Client: Which surface of the target, a bacterial L-fucose mutarotase, does this 88-residue minibinder cover?

The target: MLKGIDQRLTAEILHMLMSMGHGDSVLLCDVNHPAAEIARHTVAGKVLHMAGSDLPAAIGALLSLMPLDTFIPEPVQRMKVVGDPEAQLPLFSEIQSVVNEIEGRDVGMGALDRFEFYAAARNCFGVIRTSDSGPYGCFILTKGVINLPPVISVNL

The starting binder: SLRKKVNEIVAAEGLRFLYNRYKNLRRYGKRFAKEADKAWELLKEHPAYKKLSPEQKKALEEVKKMIDEEAERVDEKAMERARKRFKQ

Predicted complex (target, then binder):
Amino acid sequence: MLKGIDQRLTAEILHMLMSMGHGDSVLLCDVNHPAAEIARHTVAGKVLHMAGSDLPAAIGALLSLMPLDTFIPEPVQRMKVVGDPEAQLPLFSEIQSVVNEIEGRDVGMGALDRFEFYAAARNCFGVIRTSDSGPYGCFILTKGVINLPPVISVNL
Amino acid sequence: SLRKKVNEIVAAEGLRFLYNRYKNLRRYGKRFAKEADKAWELLKEHPAYKKLSPEQKKALEEVKKMIDEEAERVDEKAMERARKRFKQ
Repeated sequence: MLKGIDQRLTAEILHMLMSMGHGDSVLLCDVNHPAAEIARHTVAGKVLHMAGSDLPAAIGALLSLMPLDTFIPEPVQRMKVVGDPEAQLPLFSEIQSVVNEIEGRDVGMGALDRFEFYAAARNCFGVIRTSDSGPYGCFILTKGVINLPPVISVNL
Repeated sequence: SLRKKVNEIVAAEGLRFLYNRYKNLRRYGKRFAKEADKAWELLKEHPAYKKLSPEQKKALEEVKKMIDEEAERVDEKAMERARKRFKQ
């Protein structure tokens, strides 16, 4: 184990995060997501695993090291609830709080319908599957750069 | 896949950023189209782009076409929502 590194971040996950450039994205998903199918389209080419983690813990671990992009309005994207696109599941609020706390600002979170989400997921650099068994536990996170002044932002 | 091939082609840091900027902004349809188009212009002017083979440049243009088609669908959905609000 390494000092200062969340234990959920495996060597393979760390390697992927380091290989990602500004504007590359990663899909983080629950056990129900079609991770293997999506991963075949990604640069990483295979599913990486963050065992023993639910989505809030997994996002917290990732964002302890990976900065979120500030050059787009919504560096975090979720899936709309099928049949009820305006639904606000408790998980969505929980993830919003975790992201905002770590980033120290109100981070934009977008919502894509199922087909749009799967298309965006196939454009990711890689896929991380968690142990979360809940529905709609899928989020696309876009990597930014470190050491930017906090006043730099994208006009929304 | 074509997307994987293109991601390898744009591995140079400057090309990757400009390609990603185009890809990520076009997800918003016409809202950020001008800024996305500027990123693509800068991509084509980049020294690393000029070193690409004709086949590699063709692959980039094919992915751009796919991205543009997805962006058009975003614009179509926005028009549908506007029509529904107007009819109500």

Consultant: Mostly loops and their neighbors: target residues His22 to Asp24, Val43, Pro73 and Glu74, plus a helix bearing Glu116 and Asn123. All structures and binding changes here come from computation, with nothing measured in a lab.

Client: Should I expect arginine in place of the binder's Lys77 to leave binding intact, or change it?

Consultant: Leave it intact, the predictions say. Lys77, on helix 5, forms salt bridges with the target's Asp113 and Glu116. Arginine keeps the positive charge and the Glu116 bridge, trading Asp113 for packing against target Phe115. With no clear gain, lysine stays.

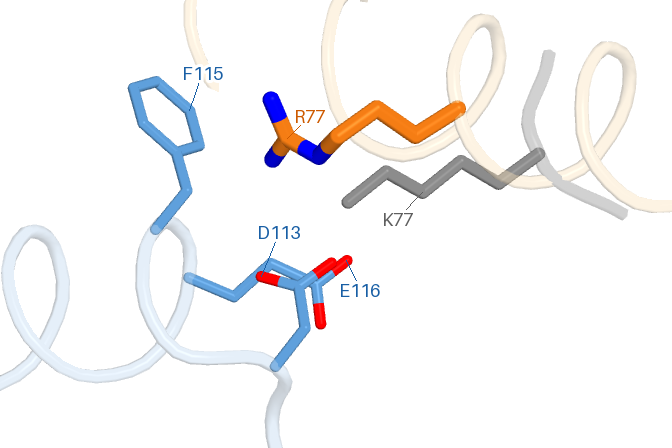
Arginine (orange) in place of Lys77 (gray), with target Asp113, Phe115 and Glu116 in blue. The close-ups each come from a single predicted structure, whose polar contacts are dashed; the text counts only contacts that most of the models share.

Client: Briefly: methionine in place of Arg21, and binding?

Consultant: It impairs predicted binding. Arg21, on helix 2, only grazes the target's Phe71, while methionine packs against it. That looks like a suitable hydrophobic pairing, so the contacts don't explain the loss. Arginine stays.

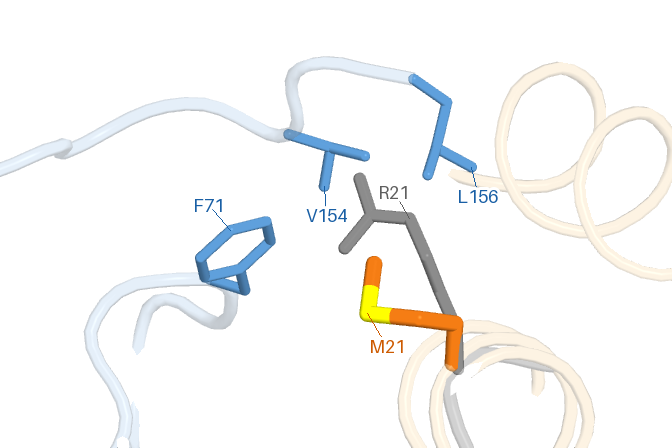
Methionine in place of Arg21, with target Phe71, Val154 and Leu156.

Client: Is the mutant with tyrosine in place of Lys4 and serine in place of Asn24 going to bind worse, or better?

Consultant: Far worse, by prediction, so both are dropped. Lys4, on helix 1, skims target residues His41 to Val43, and Asn24, on helix 2, hydrogen-bonds to the target's Gly23 backbone. Serine may be too short for that bond, but the mutant can't be placed reliably, and neither replacement can be blamed alone.

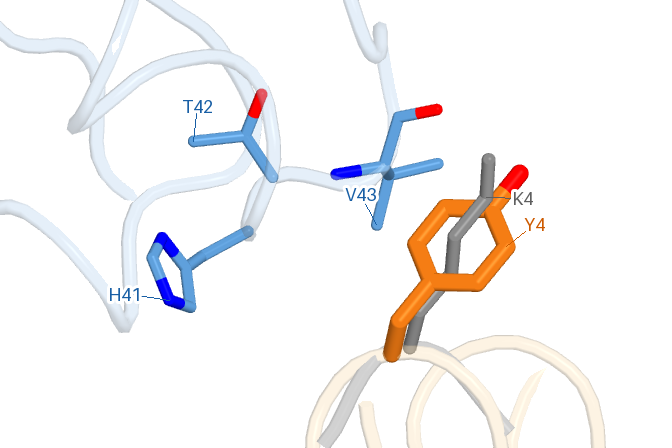
Tyrosine in place of Lys4, overlaid on the earlier pose, with target His41, Thr42 and Val43.

Client: Should I expect tyrosine in place of Asn7 to change binding?

Consultant: Yes, for the better, as modelled. Asn7, on helix 1, rests against the target's Val43. Tyrosine keeps that contact, packs against target Asp24 and Phe125, and hydrogen-bonds to Asp24. A ring with a polar tip seems to suit this partly greasy, partly charged patch. This becomes the best design so far, the base for what follows.

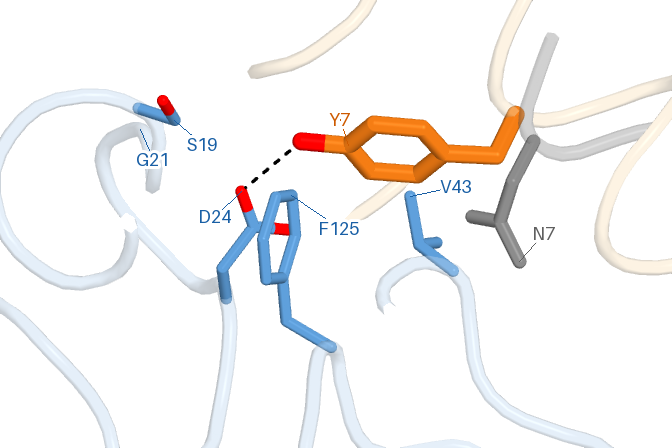
Tyrosine in place of Asn7, with target Asp24, Val43 and Phe125.

Client: Briefly: tryptophan in place of Phe17?

Consultant: It improves predicted binding. Phe17, on helix 2, lies against the target's His22. Tryptophan's larger ring system spans both His22 and target Phe71, probably burying more surface. It joins Tyr7 in the best design so far.

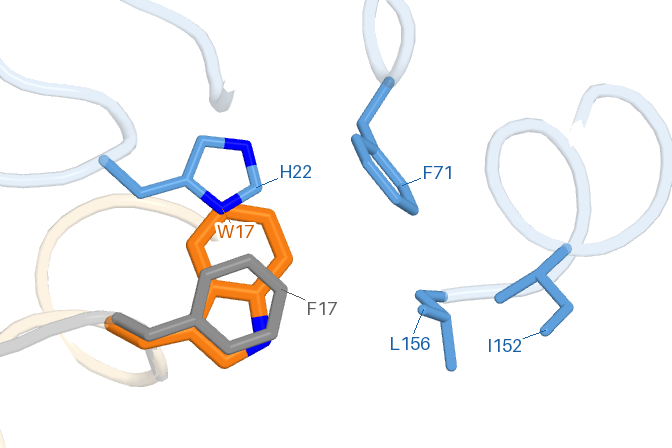
Tryptophan in place of Phe17, with target His22 and Phe71.

Client: Is the mutant with tyrosine in place of Ser1 going to bind worse, or better?

Consultant: Worse, by prediction. Ser1, at the binder's tip, brushes the target's Arg40 and His41, and tyrosine brushes only Arg40. Such faint contacts offer little explanation. The mutant is set aside.

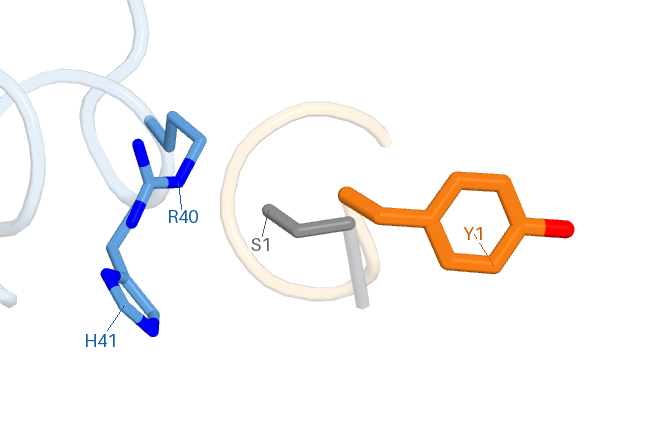
Tyrosine in place of Ser1, with target Arg40 and His41.

Client: Would glycine in place of Lys23 leave binding intact, or change it?

Consultant: The computed change is for the worse. Lys23, on helix 2, packs against the target's Asn123 and hydrogen-bonds to its backbone. Glycine makes no lasting contact, and its flexibility may also loosen the helix. Lysine stays.

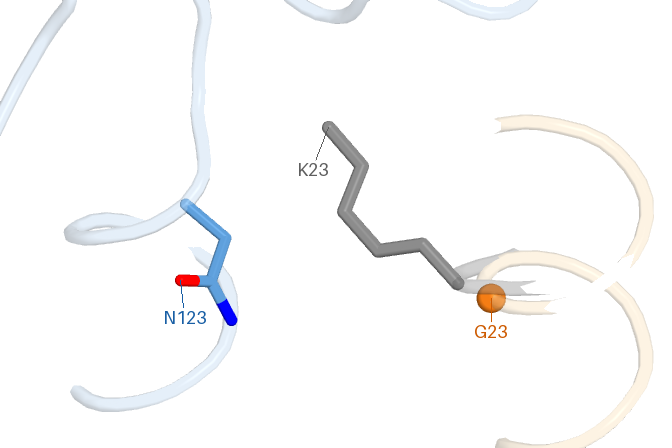
Glycine in place of Lys23, with target Asn123.

Client: Briefly: tyrosine in place of both Ser1 and Phe32?

Consultant: That greatly impairs predicted binding, and the pair is dropped. Tyr1 hardly reaches the target's His41, while Tyr32, on helix 3, sits against target Pro73 as phenylalanine does. The loss exceeds that from Tyr1 alone, suggesting the added hydroxyl at 32 is unwelcome, though the contacts don't show why.

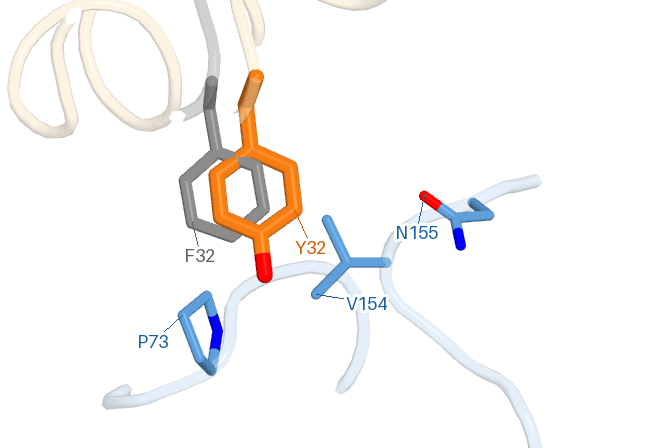
Tyrosine in place of Phe32, with target Pro73, Val154 and Asn155.

Client: Will the mutant with tyrosine in place of Trp17 bind worse, or better?

Consultant: It's expected to bind worse. Tyrosine holds the target's His22 but loses Phe71, resembling the original phenylalanine. Of the three rings, only tryptophan covers both in these comparisons, which probably explains its edge. It stays.

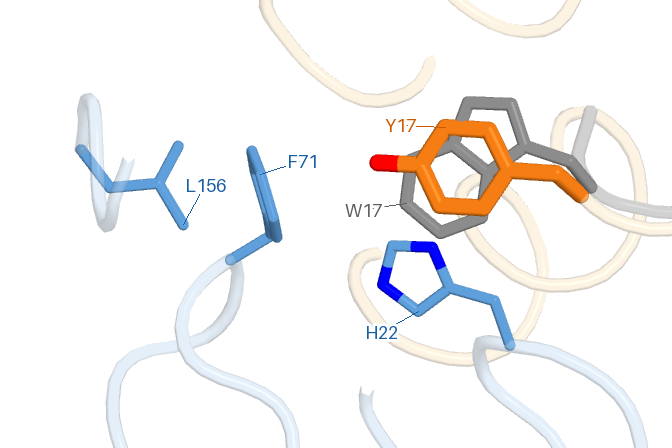
Tyrosine in place of Trp17, with target His22 and Phe71.

Client: Should I expect glutamine in place of Tyr7 to change binding?

Consultant: Yes, for the worse, as modelled. Glutamine still touches the target's Val43 and finds a hydrogen bond to its Asn123 backbone, but gives up Asp24 and Phe125. A new polar bond apparently can't make up for the ring's broader fit, so Tyr7 remains.

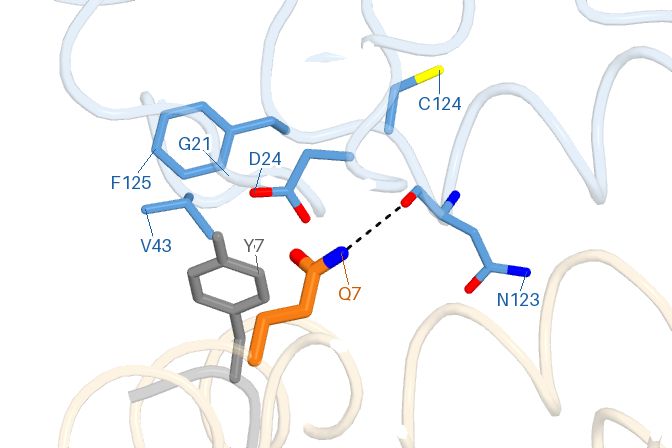
Glutamine in place of Tyr7, with target Asp24, Val43, Asn123 and Phe125.

Client: Briefly: asparagine in place of Arg16, and binding?

Consultant: It impairs predicted binding. From helix 2, Arg16 hydrogen-bonds to the target's Ser19 backbone and lies against its Gly21. Asparagine has no steady partner, probably because it is too short. Arginine is kept.

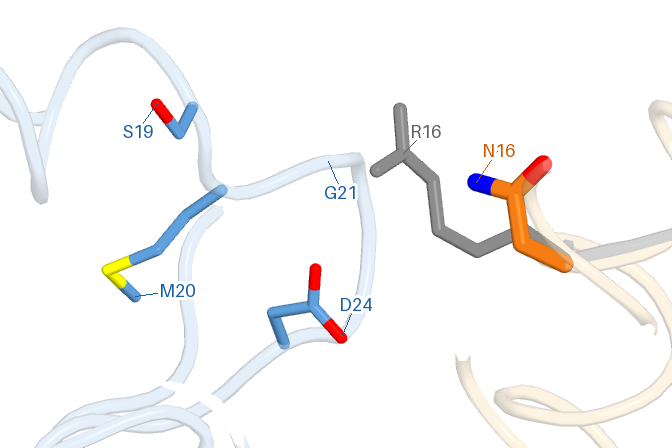
Asparagine in place of Arg16, with target Ser19, Gly21 and Asp24.

Client: Is the mutant with aspartate in place of Lys23 going to bind worse, or better?

Consultant: About equally, by prediction, so lysine stays. Like glycine, aspartate loses the target's Asn123. That contact therefore looks dispensable, and glycine's penalty may instead reflect a less stable helix. New contacts elsewhere, such as binder Lys4 bonding to the target's Thr42 backbone, could also compensate here.

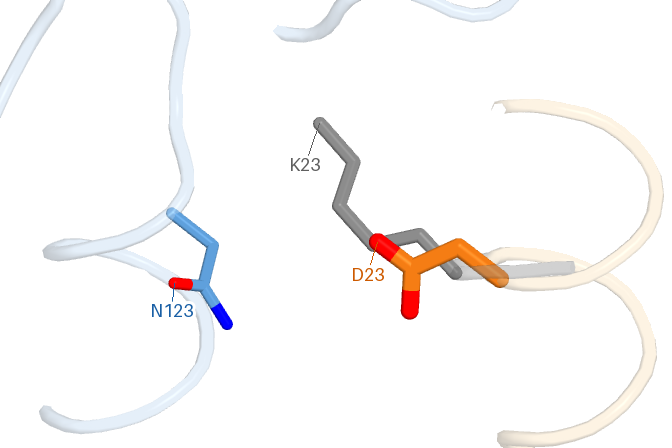
Aspartate in place of Lys23, with target Asn123.

Client: Would tyrosine in place of Ser1, with phenylalanine in place of Ile67, leave binding intact or change it?

Consultant: Change it for the better, the predictions say. Ile67, on helix 5, has no stable hold on the target, whereas phenylalanine reaches over to pack against its Asn123. Tyr1 merely grazes target Arg40 and is unfavorable alone, so the gain likely comes from Phe67. Both enter the best design so far.

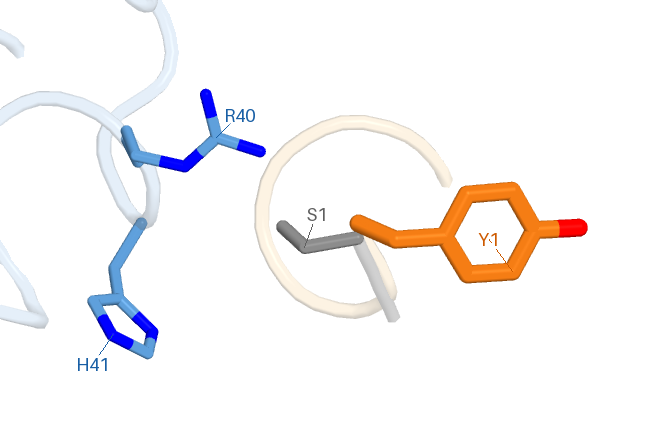
Tyrosine in place of Ser1, with target Arg40 and His41.

Client: Briefly: phenylalanine in place of Arg16, with methionine in place of Arg73?

Consultant: That severely impairs predicted binding, and the binder shifts position. Residue 16 exchanges the target's Ser19 and Gly21 for Ile72, and residue 73, on helix 5, loses its packing against target Phe115. Neither newcomer can donate side-chain hydrogen bonds as arginine does, but their effects can't be separated. Both arginines stay.

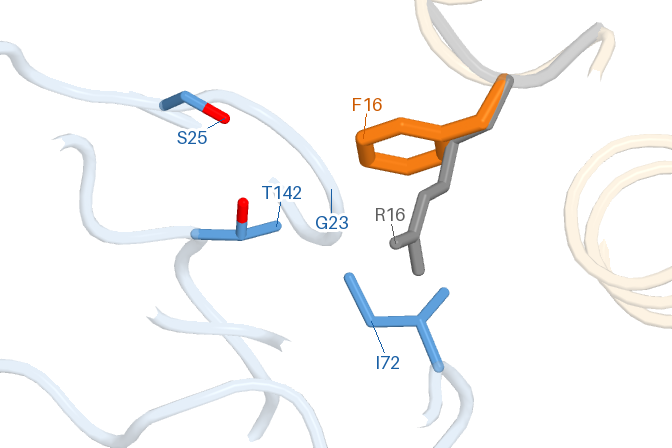
Phenylalanine in place of Arg16, with the old binder overlaid on the new pose and target Gly23, Ser25, Ile72 and Thr142.

Client: On this background, will arginine in place of Lys77 make binding worse, or better?

Consultant: Modelled binding is about equal. Lysine here pairs with the target's Asp113, and arginine adds a salt bridge and packing with its Glu116, while binder Lys23 loses a hydrogen bond. Either positive side chain seems to satisfy this acidic patch, so lysine remains.

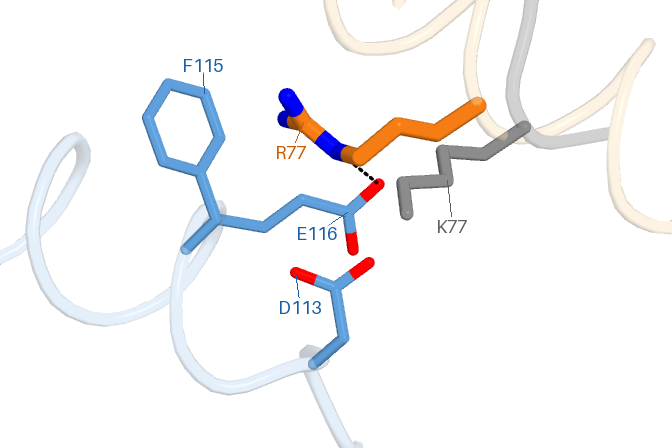
Arginine in place of Lys77, with target Asp113, Phe115 and Glu116.

Client: Should I expect glutamine in place of Tyr28 to change binding?

Consultant: Yes, much for the worse, by prediction. Tyr28, on helix 2, packs against the target's Pro73 and hydrogen-bonds to both backbone and side chain of its Glu74. Glutamine touches target Ile72 through Glu74 and keeps the backbone bond, but loses the side-chain one. That bond, or the snug fit of an aromatic ring on proline, probably matters more than touching extra residues. Tyrosine stays.

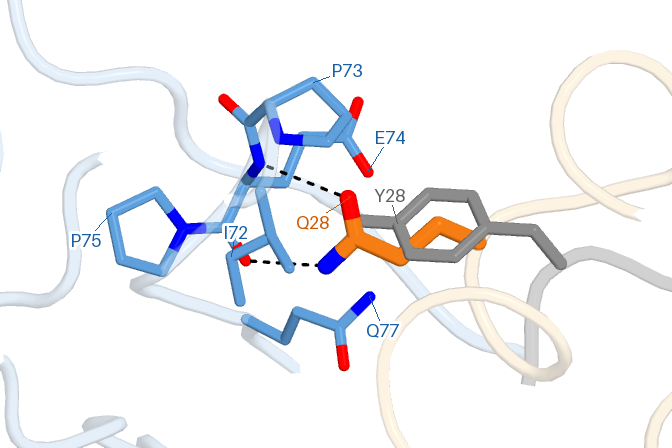
Glutamine in place of Tyr28, with target Ile72, Pro73 and Glu74.

Client: Briefly: tyrosine in place of Arg3, and binding?

Consultant: It improves predicted binding. Arg3, on helix 1, hydrogen-bonds to the target's His41, Asn123 and Arg122 backbone, but sits near Arg122's like charge. Tyrosine packs against Asn123 and bonds to its backbone, while binder Lys23 and Phe67 lose touch with that residue. Relief of repulsion may help, as may a salt bridge gained between binder Arg16 and target Asp24. This is now the best design so far.

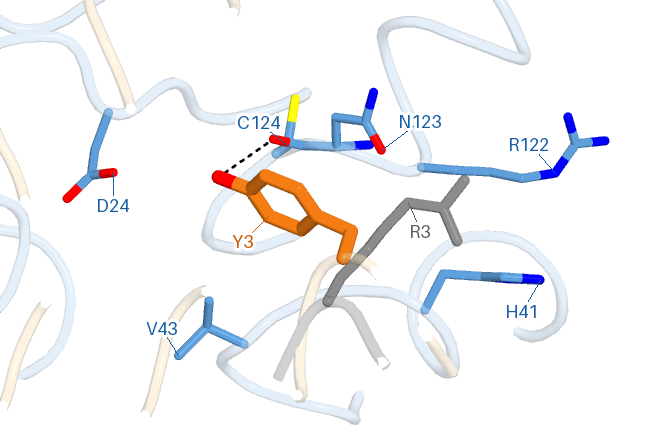
Tyrosine in place of Arg3, with target His41, Arg122 and Asn123.

Client: Is the mutant with glutamate in place of Lys4 going to bind worse, or better?

Consultant: Worse, as computed. Lys4 lies against the target's Thr42 and Val43, which glutamate only skims. Binder Tyr3 also moves from target Asn123 to Asp24, and binder Tyr7 loses its hydrogen bond to that aspartate. Lysine's longer hydrocarbon stem may help seat helix 1, and it stays.

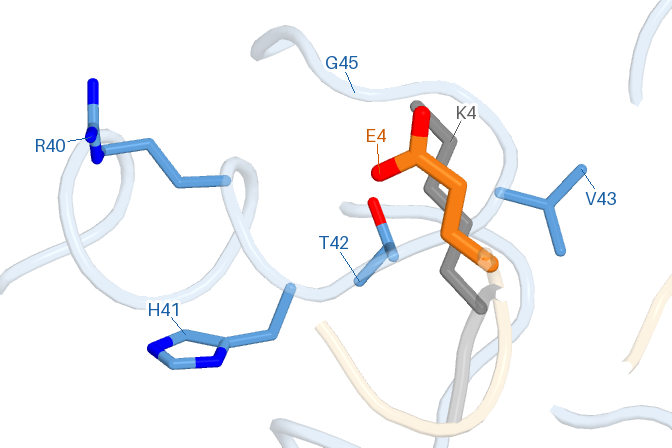
Glutamate in place of Lys4, with target Arg40, His41, Thr42 and Val43.

Client: Which design comes out best overall?

Consultant: The one with tyrosine in place of Ser1, Arg3 and Asn7, tryptophan in place of Phe17, and phenylalanine in place of Ile67. Its predicted binding is far better than the starting design's, with a confidently modelled interface.

Its sequence: YLYKKVYEIVAAEGLRWLYNRYKNLRRYGKRFAKEADKAWELLKEHPAYKKLSPEQKKALEEVKKMFDEEAERVDEKAMERARKRFKQ

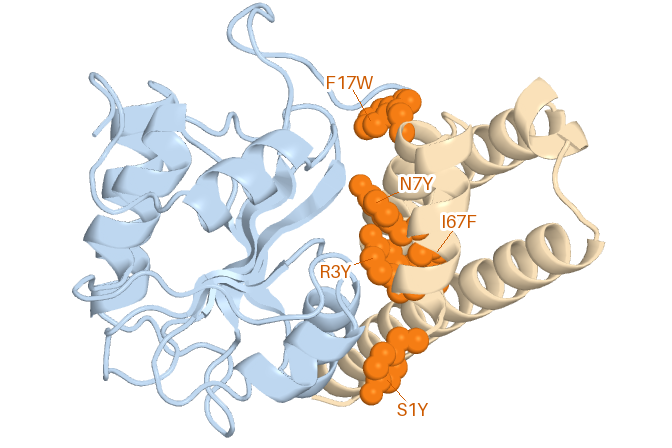
The whole final complex, with the target pale blue, the binder pale orange and side chains that differ from the start as orange spheres.

Client: So what does this target want from a binder?

Consultant: The predictions favor well-placed aromatics: Tyr7 against the target's Asp24, Val43 and Phe125; Trp17 across its His22 and Phe71; Tyr28 and Phe32 at its Pro73; and neutral Tyr3 at its Asn123. Phe67 appears helpful too, although its contact doesn't persist in the final design.

They also favor long, positive side chains at binder positions 4 and 16, reaching the target's Val43 and Asp24 respectively, and accept lysine or arginine at 77. The binder's Asn20 and Asn24 hydrogen-bond to the target backbone at His22 and Gly23, though neither is tested alone.

On the binder, they argue against arginine at 3, glutamate at 4, glutamine at 7 or 28, a short side chain at 16, smaller rings at 17, methionine at 21, glycine at 23 and probably tyrosine at 32. Extra bulk alone isn't favored, as Tyr1 by itself suggests: a ring seems to pay off where it has target surface to lie against.